Our target was a bacterial flavodoxin: MKKELLIVAHAPSDNTAALSRAAFDAANNYAPDDLMVRLLSPFDVQAKDVIKADGVIIGTTENIGYMAGATKDMFDRCYNNWIDICAGKSVGVYIRAGLDGTATTHALNSILTGLRWRMMAPPLVLHGTWNPAFIDDVAELSLGMAAGMDAGIF

We began with this 91-residue minibinder: GRRFGGGRSPEDIEEEIEDLEEQIAFLKKKIPEAKEKIKELEEEIENGDNSPKKKRFLKALKKALQMMKDYYVELKKELKEAKEELKRAKR

Here is the predicted structure of the unmutated complex.
């Protein structure tokens, strides 16, 4: 049975869509035959999607000092279904932030702590003026997740 | 956004310590697993099984290992700080 990497990405602009595509393409283009990669908007995520996934990437924007409403909506709908079943889930996080991303990082860490999901690195914070290098940073996060999953580490 | 600080309750600090310990335990287990897989891939490449895809996965896994090692060090520091905070909060 194939392992599955689920990428949940809020991508309201061309720049953030470039981030979500980079996450998907990096994992999907280098995935072994045993890894399936999915990309969903947080609005389209149901509890079963994360329950079925072996690893998750969450990509969000920071809006007015907090995670995007779309991302929070997903957690509000699904948190109670995940809290006892999905403990130990491997997760990677990237945040596109107009400010420094601190409040959004704190909020996500609080939620992920409550879910007992596990990270290989702190959230990747992409803050300030848009930088094309953000695309490579997200691709690198995603490829690292995929490689670890393929290797049986995650 | 602005943050307001104050002393945290011992119960809040204890909950943070528990989560830090679980996250540290995760990394402590996964880092040696990553090192072992890297060694296996390096041996395969030395023995002639050296496709461009395998080399790319080796590079990606080495970077993932370094990220985990850096995060582990950061979390150990945070755990030490949280334990000191708990000690002060219980006085």

Two binder helices lay against a site that included the target's loop from Arg118 to Pro122, its helix from Glu140 to Ala151, and Ile153 and Phe154 just beyond. Everything I say about structures and binding comes from computation, not measurement. Each candidate was made from the best design so far, which I'll call the template.

## Positions 53 and 68

The first candidate changed lysine 53 to leucine and methionine 68 to isoleucine, and predicted binding was weaker. Position 53 only grazed the target before and after, while Ile68 kept methionine's contacts with target Met120 and Phe154. Those contacts didn't explain the loss, and the starting design remained the template.

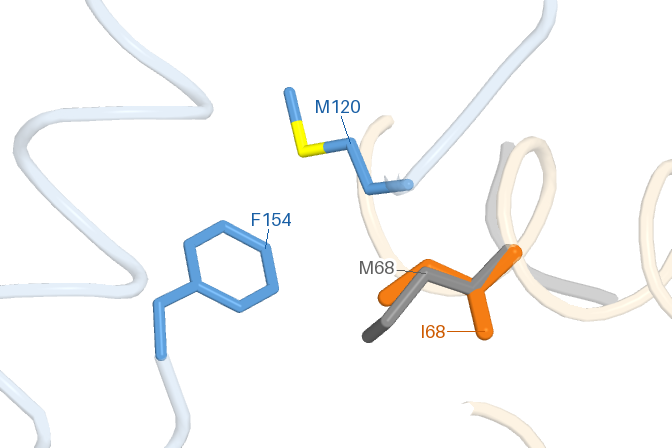
Methionine 68 to isoleucine, with the old side chain gray, the new one orange, and target Met120 and Phe154 blue. Each close-up shows one of several predicted models, with close polar atoms joined by dashes; the text follows the consensus of the predictions, so the two can differ.

## Positions 27 and 68

Next came leucine 27 to isoleucine with methionine 68 to leucine, a candidate predicted to bind more tightly. Both positions eased off target Met120, which binder Phe26 picked up. Leu68 stayed against target Phe154, joined by binder Ala64, and binder Met67 reached target Gly144. The gain may have come from this wider repacking, though I can't credit either mutation alone. Both were carried forward.

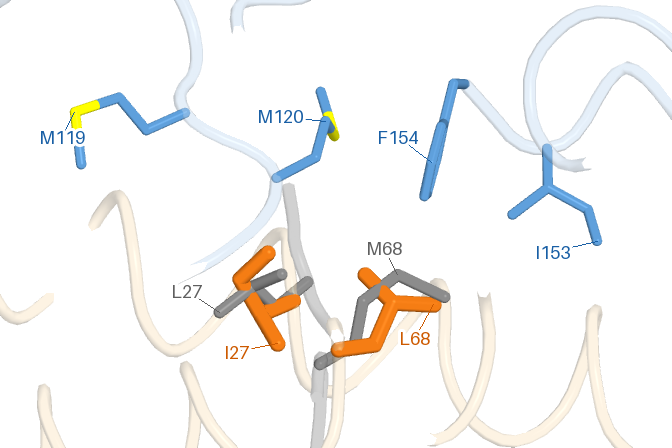
Leucine 27 to isoleucine and methionine 68 to leucine, with target Met119, Met120, Ile153 and Phe154.

## Positions 53 and 71

With lysine 53 to phenylalanine and tyrosine 71 to proline, the modelled interaction got much weaker. In the template, Lys53 formed a salt bridge with target Asp34, and Tyr71 lay against target Met119, Ala121 and Pro122. The candidate couldn't be placed reliably at all. Proline lacks the backbone hydrogen a helix relies on, so I suspect distortion, but losing the salt bridge could also have mattered.

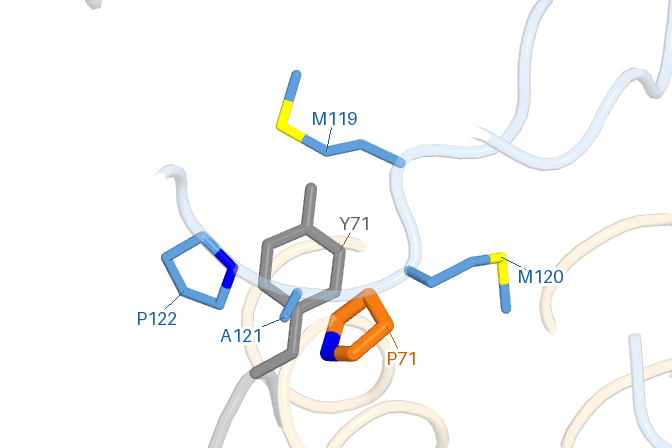
Tyrosine 71 to proline, with target Met119 through Pro122.

## Positions 64 and 68

Changing alanine 64 to glycine and leucine 68 to glycine made predicted binding far weaker. Both original side chains had met target Phe154, with Ala64 also against target Gly144. The glycines gave up that packing, and the binder shifted. Stripping side chains probably left a gap, and glycine may also have loosened the helix.

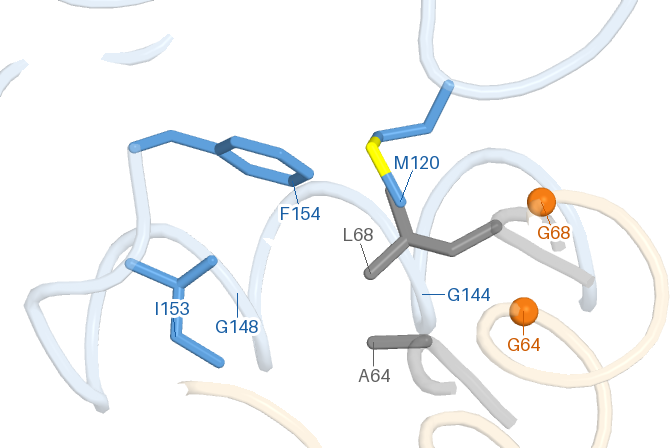
Alanine 64 and leucine 68 to glycine, with target Met120, Gly144 and Phe154.

## Positions 67 and 71

Methionine 67 to leucine, paired with tyrosine 71 to glycine, was expected to reduce affinity sharply. Leu67 kept target Ala121, Leu141 and Gly144 but lost Met145, while Gly71 merely brushed the loop that tyrosine had covered. The missing ring seemed the likelier cause, though it was never removed alone.

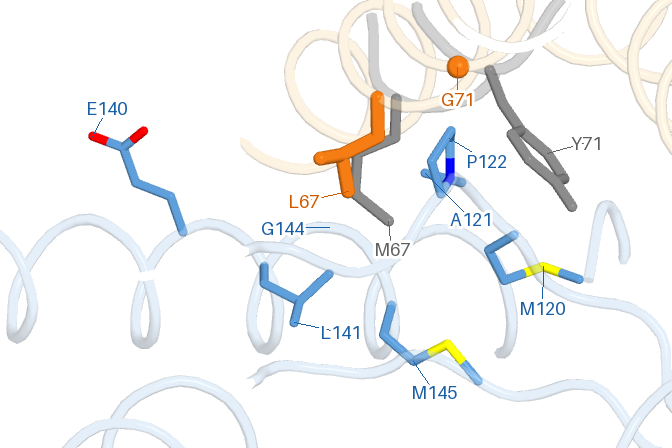
Methionine 67 to leucine and tyrosine 71 to glycine, with target Ala121, Pro122, Leu141 and Met145.

## Position 22

Mutating glutamate 22 to methionine left predicted binding about the same. The glutamate had no consistent partner in this template, and methionine only skimmed target Arg118, so little was lost or gained. The template stood.

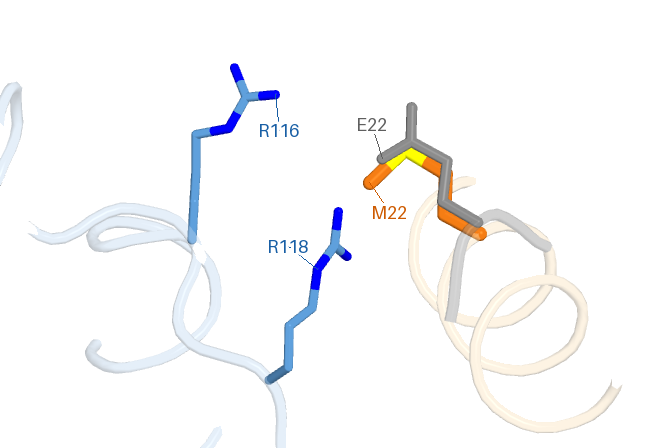
Glutamate 22 to methionine, with target Arg116 and Arg118.

## Positions 34 and 74

Then we had alanine 34 to valine and glutamate 74 to isoleucine, and the modelled interaction got stronger. Glancing contacts became proper packing, Val34 against target Ile153 and Ile74 against target Pro122. Binder Glu33 also reached that Ile153, and binder Leu61 met target Ala147. The branched, nonpolar side chains plausibly covered these hydrophobic spots better, and the pair entered the template together.

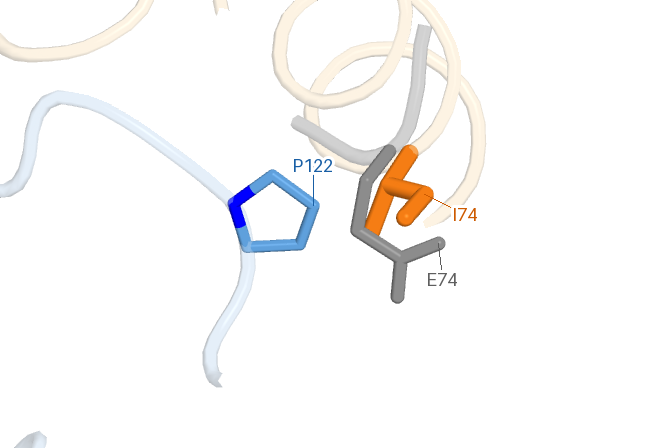
Glutamate 74 to isoleucine, with target Pro122.

## Position 63

Lysine 63 to isoleucine, on its own, was expected to enhance affinity. Lysine had made a salt bridge with target Glu140. Isoleucine gave that up, yet still rested on Glu140 and added its neighbours Leu143 and Gly144. Salt bridges at a surface compete with water, so broader packing along the target helix may have been worth more. This candidate became the template.

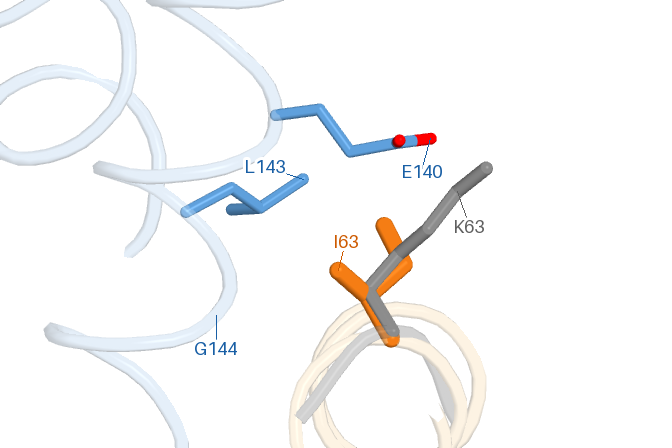
Lysine 63 to isoleucine, with target Glu140, Leu143 and Gly144.

## Position 33

After glutamate 33 to glutamine, predicted binding was essentially unchanged. These similarly shaped side chains both leaned on target Ile153, suggesting that the charge mattered little. The mutation wasn't kept.

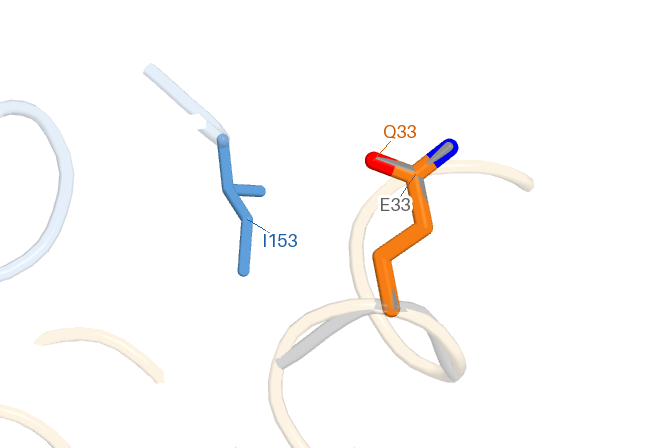
Glutamate 33 to glutamine, with target Ile153.

## Position 3

Arginine 3 to leucine made no real difference to the modelled interaction. Neither residue in this binder loop held a lasting target contact, although neighbouring Phe4 now met target Thr102. The template stayed as it was.

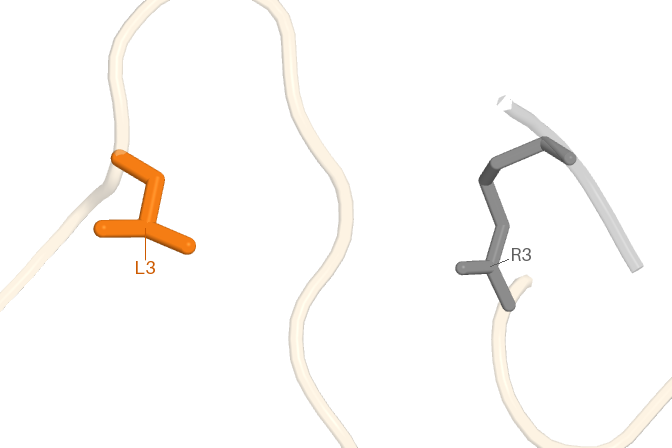
Arginine 3 to leucine, with the old binder overlaid on the new pose and no target residue close enough to draw.

## Positions 33 and 68

Glutamate 33 to glutamine returned alongside leucine 68 to asparagine, and the candidate was predicted to bind about as tightly. Gln33 stayed on target Ile153. Leu68 by now touched target Met120 and Phe154; asparagine kept Phe154 and hydrogen-bonded to the Met120 backbone. Elsewhere, binder Glu22 gained a salt bridge to target Arg116, while binder Gln23 lost its hydrogen bond to the backbone of target Met119. These trades may have cancelled out, and neither mutation was retained.

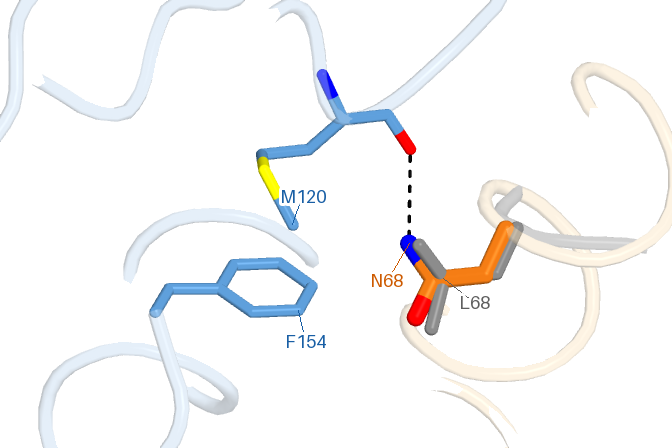
Leucine 68 to asparagine, with target Met120 and Phe154.

## Position 70

With aspartate 70 to glutamate, expected affinity hardly moved. The longer side chain kept the charge but made lighter contact with target Pro122, apparently at little cost. Asp70 stayed in the template.

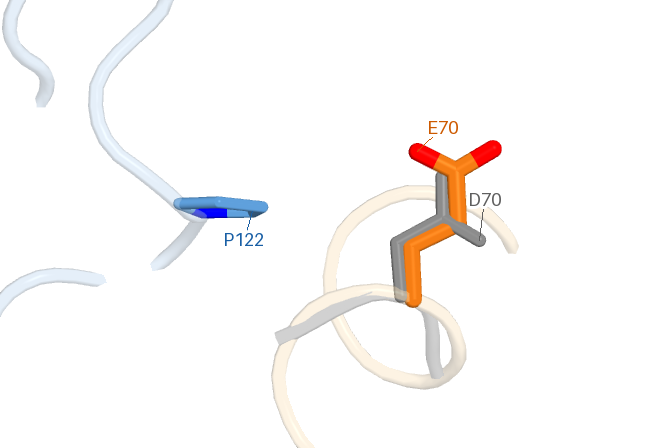
Aspartate 70 to glutamate, with target Pro122.

## Positions 26 and 63

Phenylalanine 26 to leucine and isoleucine 63 to valine gave similar predicted binding to the template. Leu26 kept target Arg118 but lost Met120, and Val63 kept target Glu140 and Gly144 but lost Leu143. Somewhat smaller hydrophobic side chains seemed sufficient, though they weren't carried forward.

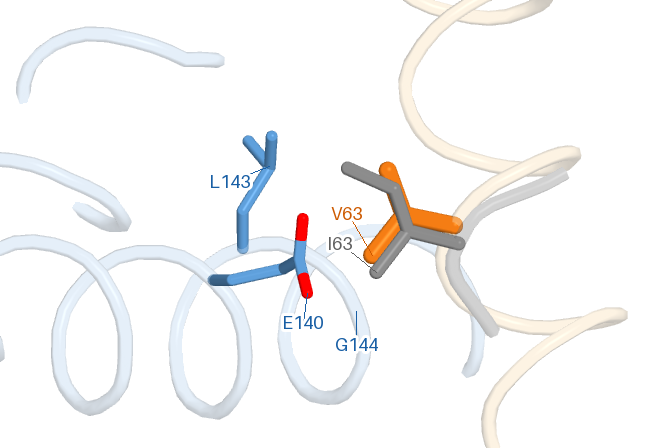
Isoleucine 63 to valine, with target Glu140, Leu143 and Gly144.

## Positions 26 and 57

What about phenylalanine 26 to tyrosine with phenylalanine 57 to tryptophan? The modelled interaction held roughly level. Tyr26 preserved the contacts with target Arg118 and Met120. Trp57 exchanged target Asp150 and Ala151 for Tyr30, touching it and hydrogen-bonding to its backbone. That looked like an even swap, and the template was unchanged.

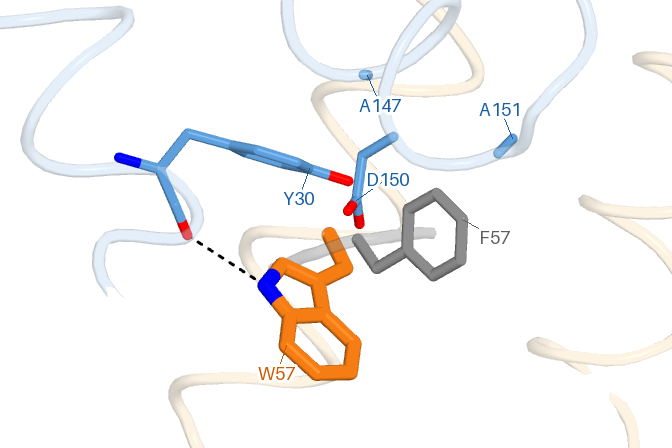
Phenylalanine 57 to tryptophan, with target Tyr30, Asp150 and Ala151.

## Position 70 again

A candidate carrying aspartate 70 to phenylalanine was predicted to bind more weakly. The ring extended aspartate's contact with target Pro122 to Met120 and Ala121, but the binder shifted. Its Gln23 lost the hydrogen bond to target Met119, and its Phe26 left target Arg118 and Met120. Extra contact on one helix apparently came at the other's expense.

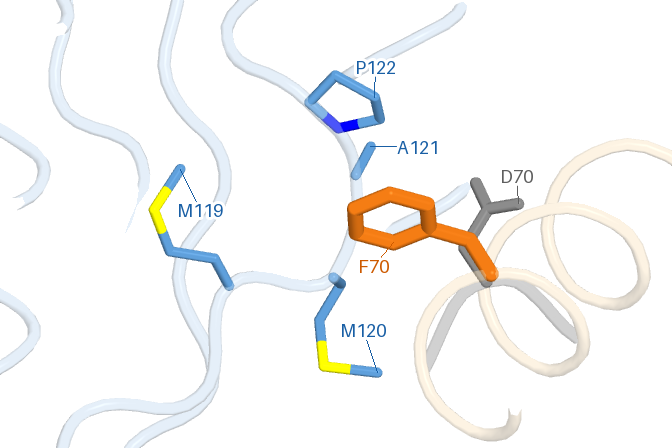
Aspartate 70 to phenylalanine, with the old binder overlaid on the new pose beside target Met119 through Pro122.

## What the predictions favored

The best design was the template completed by lysine 63 to isoleucine: GRRFGGGRSPEDIEEEIEDLEEQIAFIKKKIPEVKEKIKELEEEIENGDNSPKKKRFLKALKIALQMLKDYYVILKKELKEAKEELKRAKR

It also carried Ile27, Val34, Leu68 and Ile74, and was predicted to bind far more tightly than the starting design.

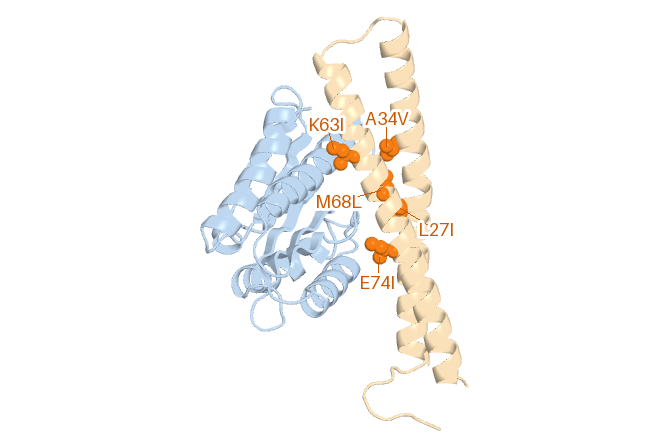
The final complex, with the target pale blue, the binder pale orange and the mutated side chains as orange spheres.

So what did this target want? The predictions favored mostly nonpolar packing from the binder's second helix: a branched side chain at 63, with Ala64 and Met67, against the target helix; Leu68 against target Phe154; and aromatic Tyr71 and aliphatic Ile74 around target Pro122. Asparagine at 68 was tolerated, perhaps because it found a hydrogen bond. The first helix supplied Val34 against target Ile153, a ring or leucine at 26 against target Arg118, and polar Gln23 for the target backbone.

The predictions argued against a bulky ring at binder position 70, and, although these came only in paired mutations, against isoleucine at 68 and glycine or proline along the second helix's binding face.